# Designing a minibinder for an HXTX phosphoesterase

The binder covers a target surface made largely of strands and loops, where aromatic side chains lie among positively charged arginines and lysines. The target is a phosphoesterase HXTX domain-containing protein from a Gammaproteobacteria bacterium.

Target sequence: MSYFIGSMVPDEVRAFLSSNRPEIDDVRWTKPEKYHITFEYFPDLSNEMFKAAHRTVQALSKYFPLKCELNHFSGFPSHRKARVIIALISLDNSGIQIVCENKRFNPHVTVGYARNPPVFVPQNALKLSFSFARPALYRSEKGIYTEIETVGTR

Starting minibinder, 84 residues: MIRKKNFYVKPDGEILSSEYDEDEVYDSGEPFYDVDVYSYEEDGREKKYADIYRYDPSVGEVDYIDRFDIDSVSELADIVKRLN

Modelled complex:
């Protein structure tokens, strides 16, 4: 069980990504309802850390709707020898990097995992502008994401 | 002829079985090592080396770490522990 602060890809953008998946054999494709960007990740959360995480969500909220552009597919460690298949995102992350202590913030959406890596990922252009609607704190358990409501919703 | 087999290795050195659910590995909340072990024959002896990658859940990235000559897969446990 883990936690993250992120934002879900909007429904129509999920459909766009899913429909434009590169043709690669033996990929465990991520379910489109799980497509998201991650700002901060927590292997565990204490009660004090929950309060700090909610403050981070509140601070991030002022940058939303977060305008961005899907660039093209790629992969980690690289598109030529990928183990993880991603869609790269362009956005203004200057304020986000100040709010989150994530030195290596590399905006992307994971779309799949190679079953027999490495694989070559065709860098098919996507060129789709959209906005993430809002940040939230999520719990991840057995591959299911659950949004955690703020304490004292006031 | 070079044979390849993939393993996932936890930071504590636990080598995960081939039946492990990949969703559980990537959603574990911990970094883990993704290891390709190559085996080949040289001068009538079996030789092995491992290419080690590390998944960092804090950034959602996989990085290549290094290549290690090994005698057996069980050595991965100690190698991974030293990388932490």

All structures and outcomes here are computed predictions, untested by experiment. Each trial is compared with the working design, the best so far, and its mutations are carried forward only where stated.

## Trial 1

Q: What does G29I+Y55F do?

A: Predicted binding is reduced. The backbone of binder loop residue G29 originally hydrogen-bonds to target Y41, while binder Y55 has no consistent partner. The variant cannot be placed reliably, leaving the cause open.

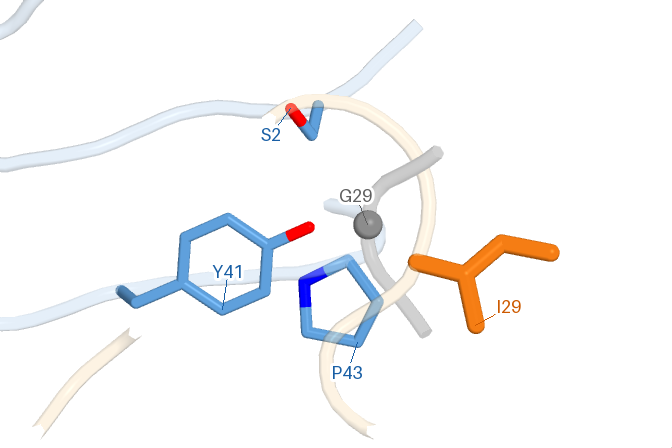
G29I, with the old residue gray, the new one orange, and target S2, Y41 and P43 blue. Throughout, dashed lines are the polar contacts of just the one model drawn; the description keeps to bonds found in a majority of the models.

## Trial 2

Q: How does Y53Q+V59W fare?

A: It is expected to reduce affinity sharply. Beforehand, binder Y53 rests against target P77 and R83, and binder V59 against target R104. No dependable arrangement emerges afterward; the lost ring or the bulkier loop could be responsible.

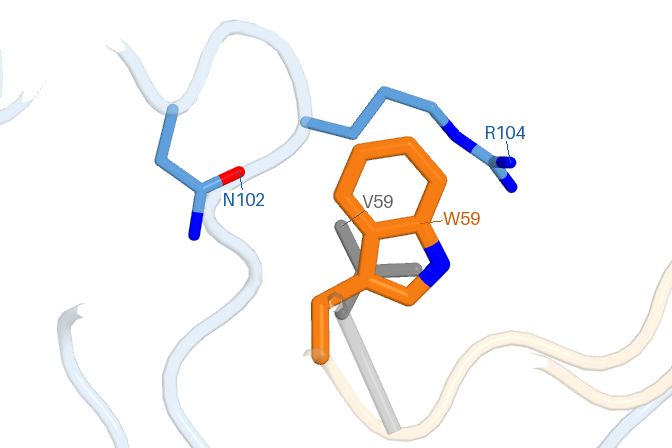
V59W laid onto the earlier pose, near target N102 and R104.

## Trial 3

Q: What follows from K4T+G60H?

A: The pair is predicted to destabilize the complex greatly. Binder K4 normally hydrogen-bonds to the target's P117 backbone, and the binder's G60 backbone to target H108. Histidine might crowd that close approach, but the variant's placement is uncertain.

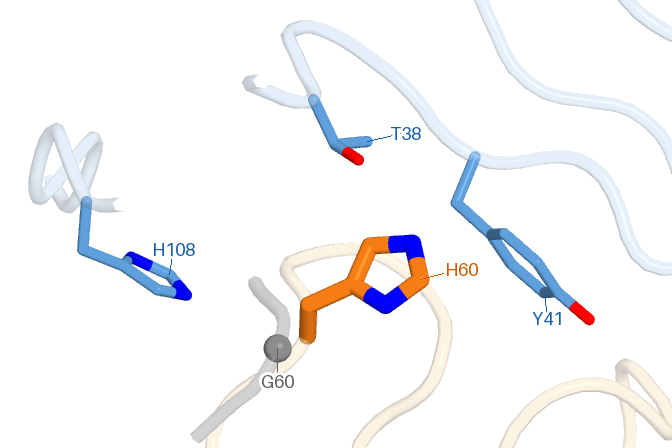
G60H beside target T38, Y41 and H108.

## Trial 4

Q: What is the effect of V59E+E61D?

A: Predicted binding is greatly reduced. Both original residues meet target R104, E61 through a salt bridge, and E61 also reaches target F76 and N106. The shorter aspartate may lack that reach, though the new contacts are unresolved.

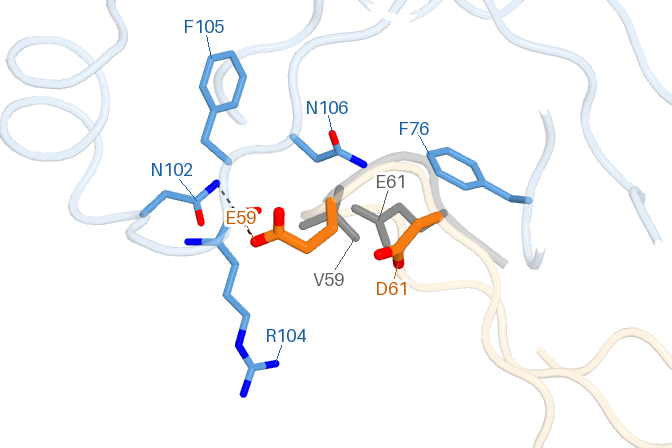
V59E and E61D near target F76, R104 and N106.

## Trial 5

Q: What happens with P57W+V62W?

A: A large drop in affinity is expected. Binder P57 originally lies against target Y41, and binder V62 among target F76, P77 and V84. Tryptophan may be too large for these spots; no reliable binding mode remains.

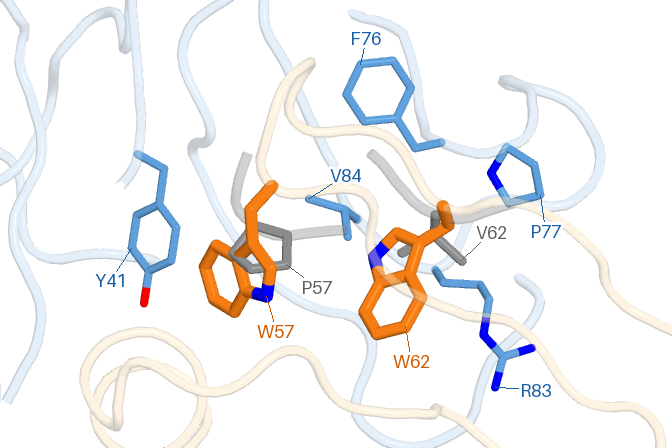
V62W and P57W with target Y41, F76, P77 and V84.

## Trial 6

Q: How does F7L+G29I fare?

A: Predicted binding is greatly improved, and both mutations enter the working design. Binder position 29 trades its backbone hydrogen bond to target Y41 for packing against target S140. Position 7, in strand 1, has no consistent partner before or after. The binder shifts, bringing its N6 against target P117 and its Y55 against target F76 and V84, while its D23 loses a salt bridge to target R28.

G29I also appears in trial 1, so the accompanying mutation evidently matters.

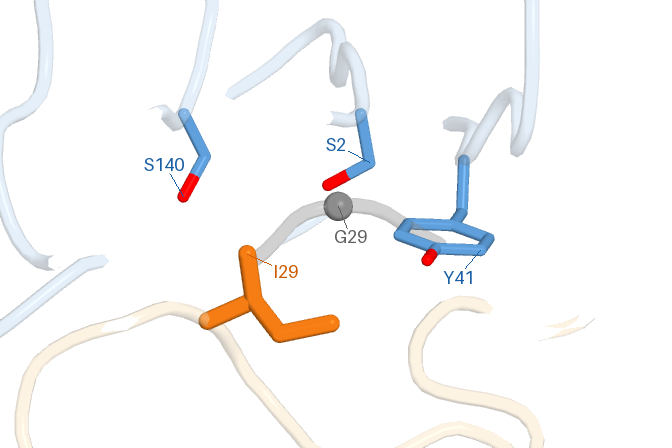
G29I near target S2, Y41 and S140, with the old binder laid onto the new pose.

## Trial 7

Q: What does K4V+K10L do?

A: It is predicted to destabilize the complex substantially. Binder position 4 loses its hydrogen bond to the target's P117 backbone, which a valine side chain cannot supply. Position 10 loses only a glancing contact with target M1, making K4V the likelier cause.

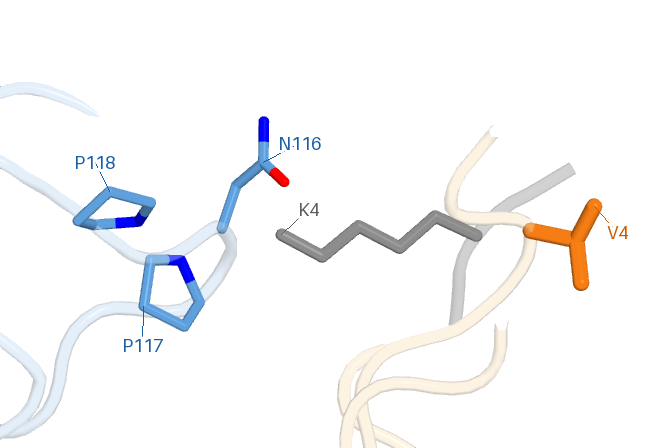
K4V beside target N116, P117 and P118.

## Trial 8

Q: What comes of E30A+V59S?

A: Predicted binding is reduced. Binder E30 hydrogen-bonds to target H36 and leans on Y113, whereas alanine merely brushes target S2 and Y41. Binder S59 only grazes target R104 and N106, and binder Y55 loses hydrogen bonds to target H108 and T110. The smaller side chains may loosen the fit.

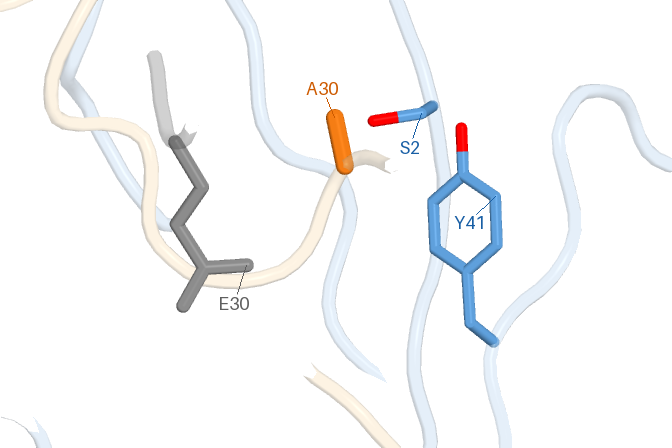
E30A near target S2 and Y41, with the old binder laid onto the new pose.

## Trial 9

Q: How does the complex respond to E30Y+D34E?

A: Affinity is expected to fall steeply. Binder Y30 lies against target Y41, giving up glutamate's contacts with target H36 and Y113. Binder E34 keeps the salt bridge to target R83. The visible loss is at position 30, but either mutation could contribute.

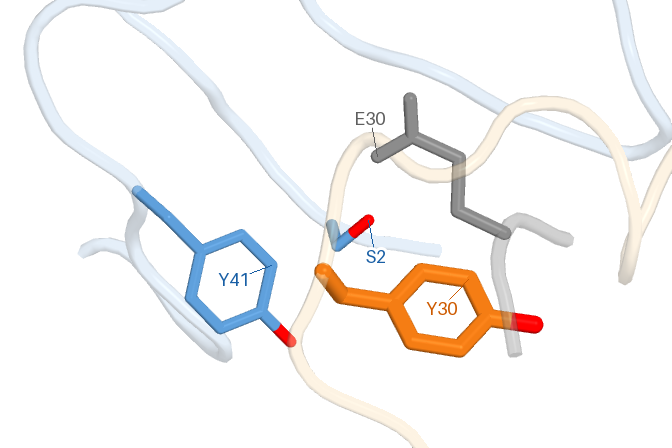
E30Y near target S2 and Y41, with the old binder laid onto the new pose.

## Trial 10

Q: What is the effect of Y26R+Y53L?

A: Predicted binding is much reduced. Binder helix position 26 moves from target R28 to Y113, while L53 retains tyrosine's contact with target R83. Added positive charge near target arginines may be unfavorable, as may losing the rings.

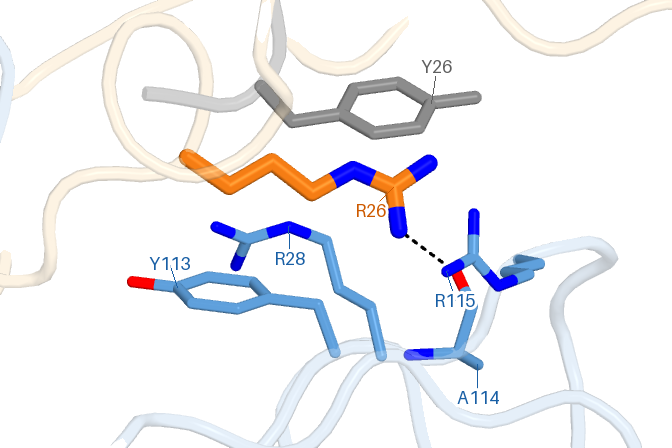
Y26R near target R28, Y113 and R115, with the old binder laid onto the new pose.

## Trial 11

Q: What follows from I29P+V62W?

A: The complex is predicted to be strongly destabilized. Proline gives up isoleucine's packing against target S140. Tryptophan adds target R83 and V84 to valine's partners, F76 and P77, but the binder shifts and its Y55 loses target F76, H108 and T110. Local gains apparently fail to offset losses elsewhere.

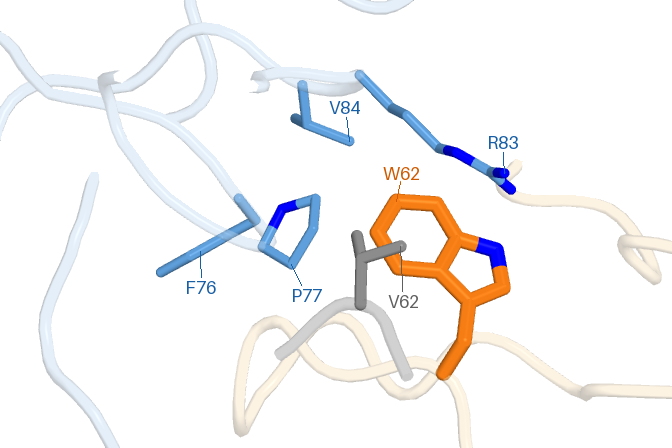
V62W among target F76, P77, R83 and V84.

## Trial 12

Q: What does Y8F+V59S do?

A: It is expected to reduce affinity greatly. Without its hydroxyl, binder position 8 loses a hydrogen bond to the target's A114 backbone, and serine again loosens contact with target R104. V59S is never tested alone, so the hydroxyl's share is uncertain.

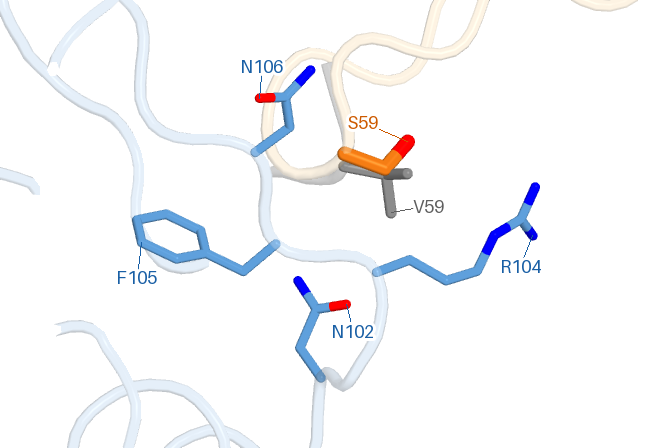
V59S near target N102, R104 and N106.

## Trial 13

Q: How does Y26E+Y55K fare?

A: Predicted binding is sharply reduced, with no trustworthy placement. In the working design, binder Y26 rests on target R28, while binder Y55 nestles against target F76, V84 and Y113 and hydrogen-bonds to H108 and T110. A charged lysine probably suits that partly hydrophobic site poorly.

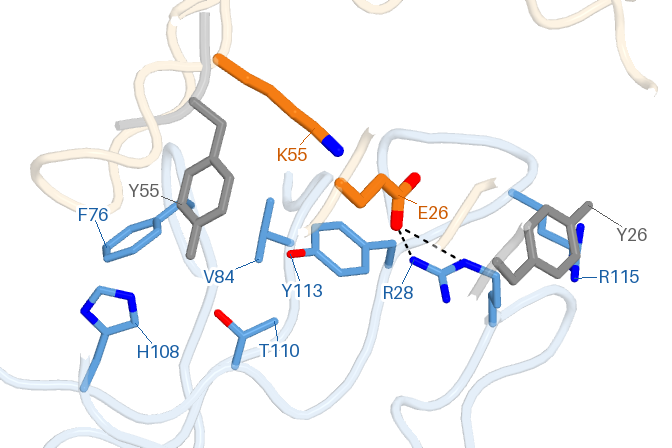
Y55K and Y26E with target R28, F76, V84, H108, T110 and Y113.

## Trial 14

Q: What happens with Y26N+D34E?

A: The pair is predicted to destabilize the complex. Asparagine only skims target R28 and its surroundings, where tyrosine makes fuller contact. Binder E34 preserves the salt bridge to target R83, so lost ring packing is a plausible cause.

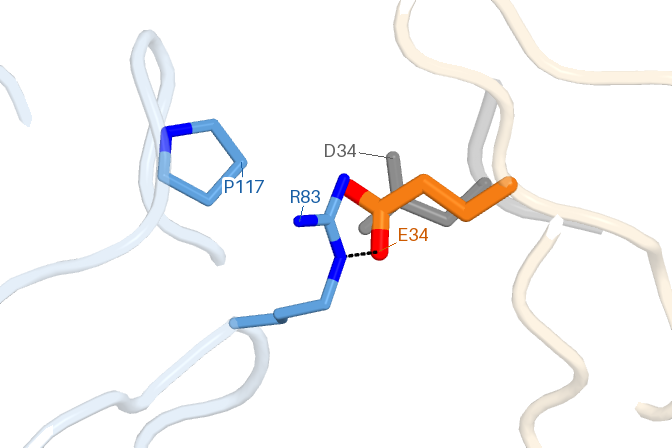
D34E beside target R83 and P117.

## Trial 15

Q: What comes of F32K+V59T?

A: It is expected to enhance affinity greatly, and both mutations join the working design. Locally, contact shrinks: binder position 32, in strand 2, leaves target Y41, and threonine only grazes target R104, valine's packing partner.

The binder shifts, however. Its D23 forms salt bridges with target R28 and K34, and its E24 meets target K142, while its Y55 leaves target F76, V84 and H108. Better pairing of the acidic helix with basic target residues may explain the gain, but neither mutation can be credited alone.

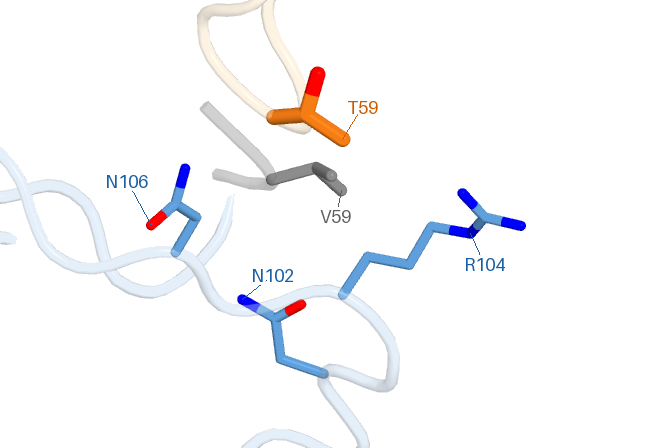
V59T near target N102, R104 and N106.

## Trial 16

Q: What is the effect of Y26S+D34H?

A: Predicted binding is greatly reduced. Serine scarcely reaches target R28 and Y113, which tyrosine lies against, and histidine touches target R83 without aspartate's salt bridge. The binder also moves, breaking salt bridges from its D23 and D27, which probably adds to the cost.

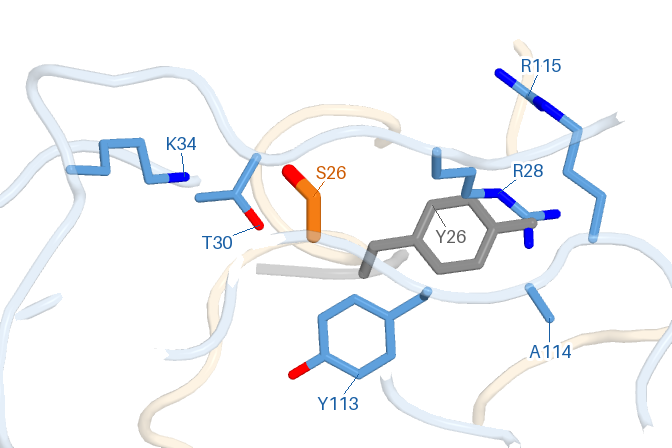
Y26S near target R28, T30, K34 and Y113.

## Trial 17

Q: What does D27L+I29Y do?

A: It is predicted to destabilize the complex severely. Binder D27 ordinarily forms salt bridges with target R28 and K34, and binder I29 fits among target F4, Y41, S140 and Y145. Lost charge or added bulk could explain why the variant has no convincing placement.

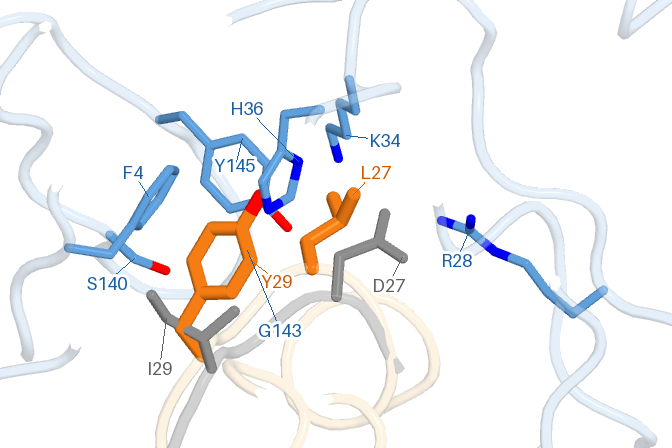
D27L and I29Y laid onto the earlier pose, near target F4, R28, K34, S140 and Y145.

## Trial 18

Q: How does N6R+D34E fare?

A: Much lower affinity is expected. Binder position 6 leaves target P117 for R115 and the A114 backbone, while binder E34 still pairs with target R83. Binder P57 and E61 lose target Y41 and F76, respectively. Every trial containing D34E fares worse, hinting that length matters, though none isolates it.

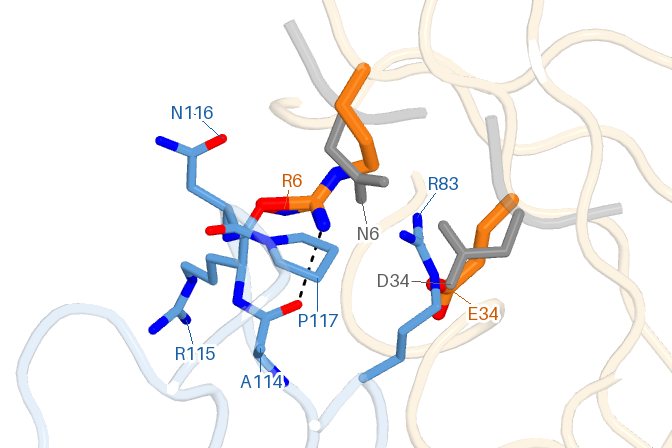
N6R and D34E with target R83, A114, R115 and P117.

## What this target wants from a binder

The best design comes from trial 15 and carries F7L+G29I+F32K+V59T. Its interface is confidently modelled, and predicted binding is greatly improved over the start.

Final sequence: MIRKKNLYVKPDGEILSSEYDEDEVYDSIEPKYDVDVYSYEEDGREKKYADIYRYDPSTGEVDYIDRFDIDSVSELADIVKRLN

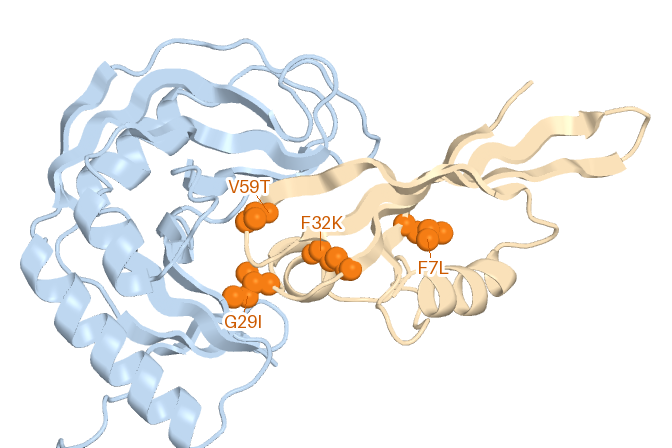
The final complex, with the target pale blue, the binder pale orange and side chains that differ from the start as orange spheres.

The predictions favor an acidic binder helix, with E22, D23 and D27 facing the target's R28, K31, K34 and R115, plus aspartates at binder positions 34 and 36 for target R83. They also favor tyrosine at binder position 26, against target R28 and Y113, and isoleucine at 29, among target F4, Y41, S140 and Y145.

Around these, binder K4 and N6 supply polar side chains beside target P117, while binder Y53, P57 and E61 rest against target R83, Y41 and F76, respectively. Binder L7, K32 and T59 belong to the favored combination despite little direct contact.

Because the mutations come in pairs, single-position preferences remain inferences. With that caution, the predictions argue against removing the binder's charges at 4, 27 and 34, replacing its tyrosines at 8, 26, 53 and 55, or putting bulky rings at 29, 57, 59, 60 and 62.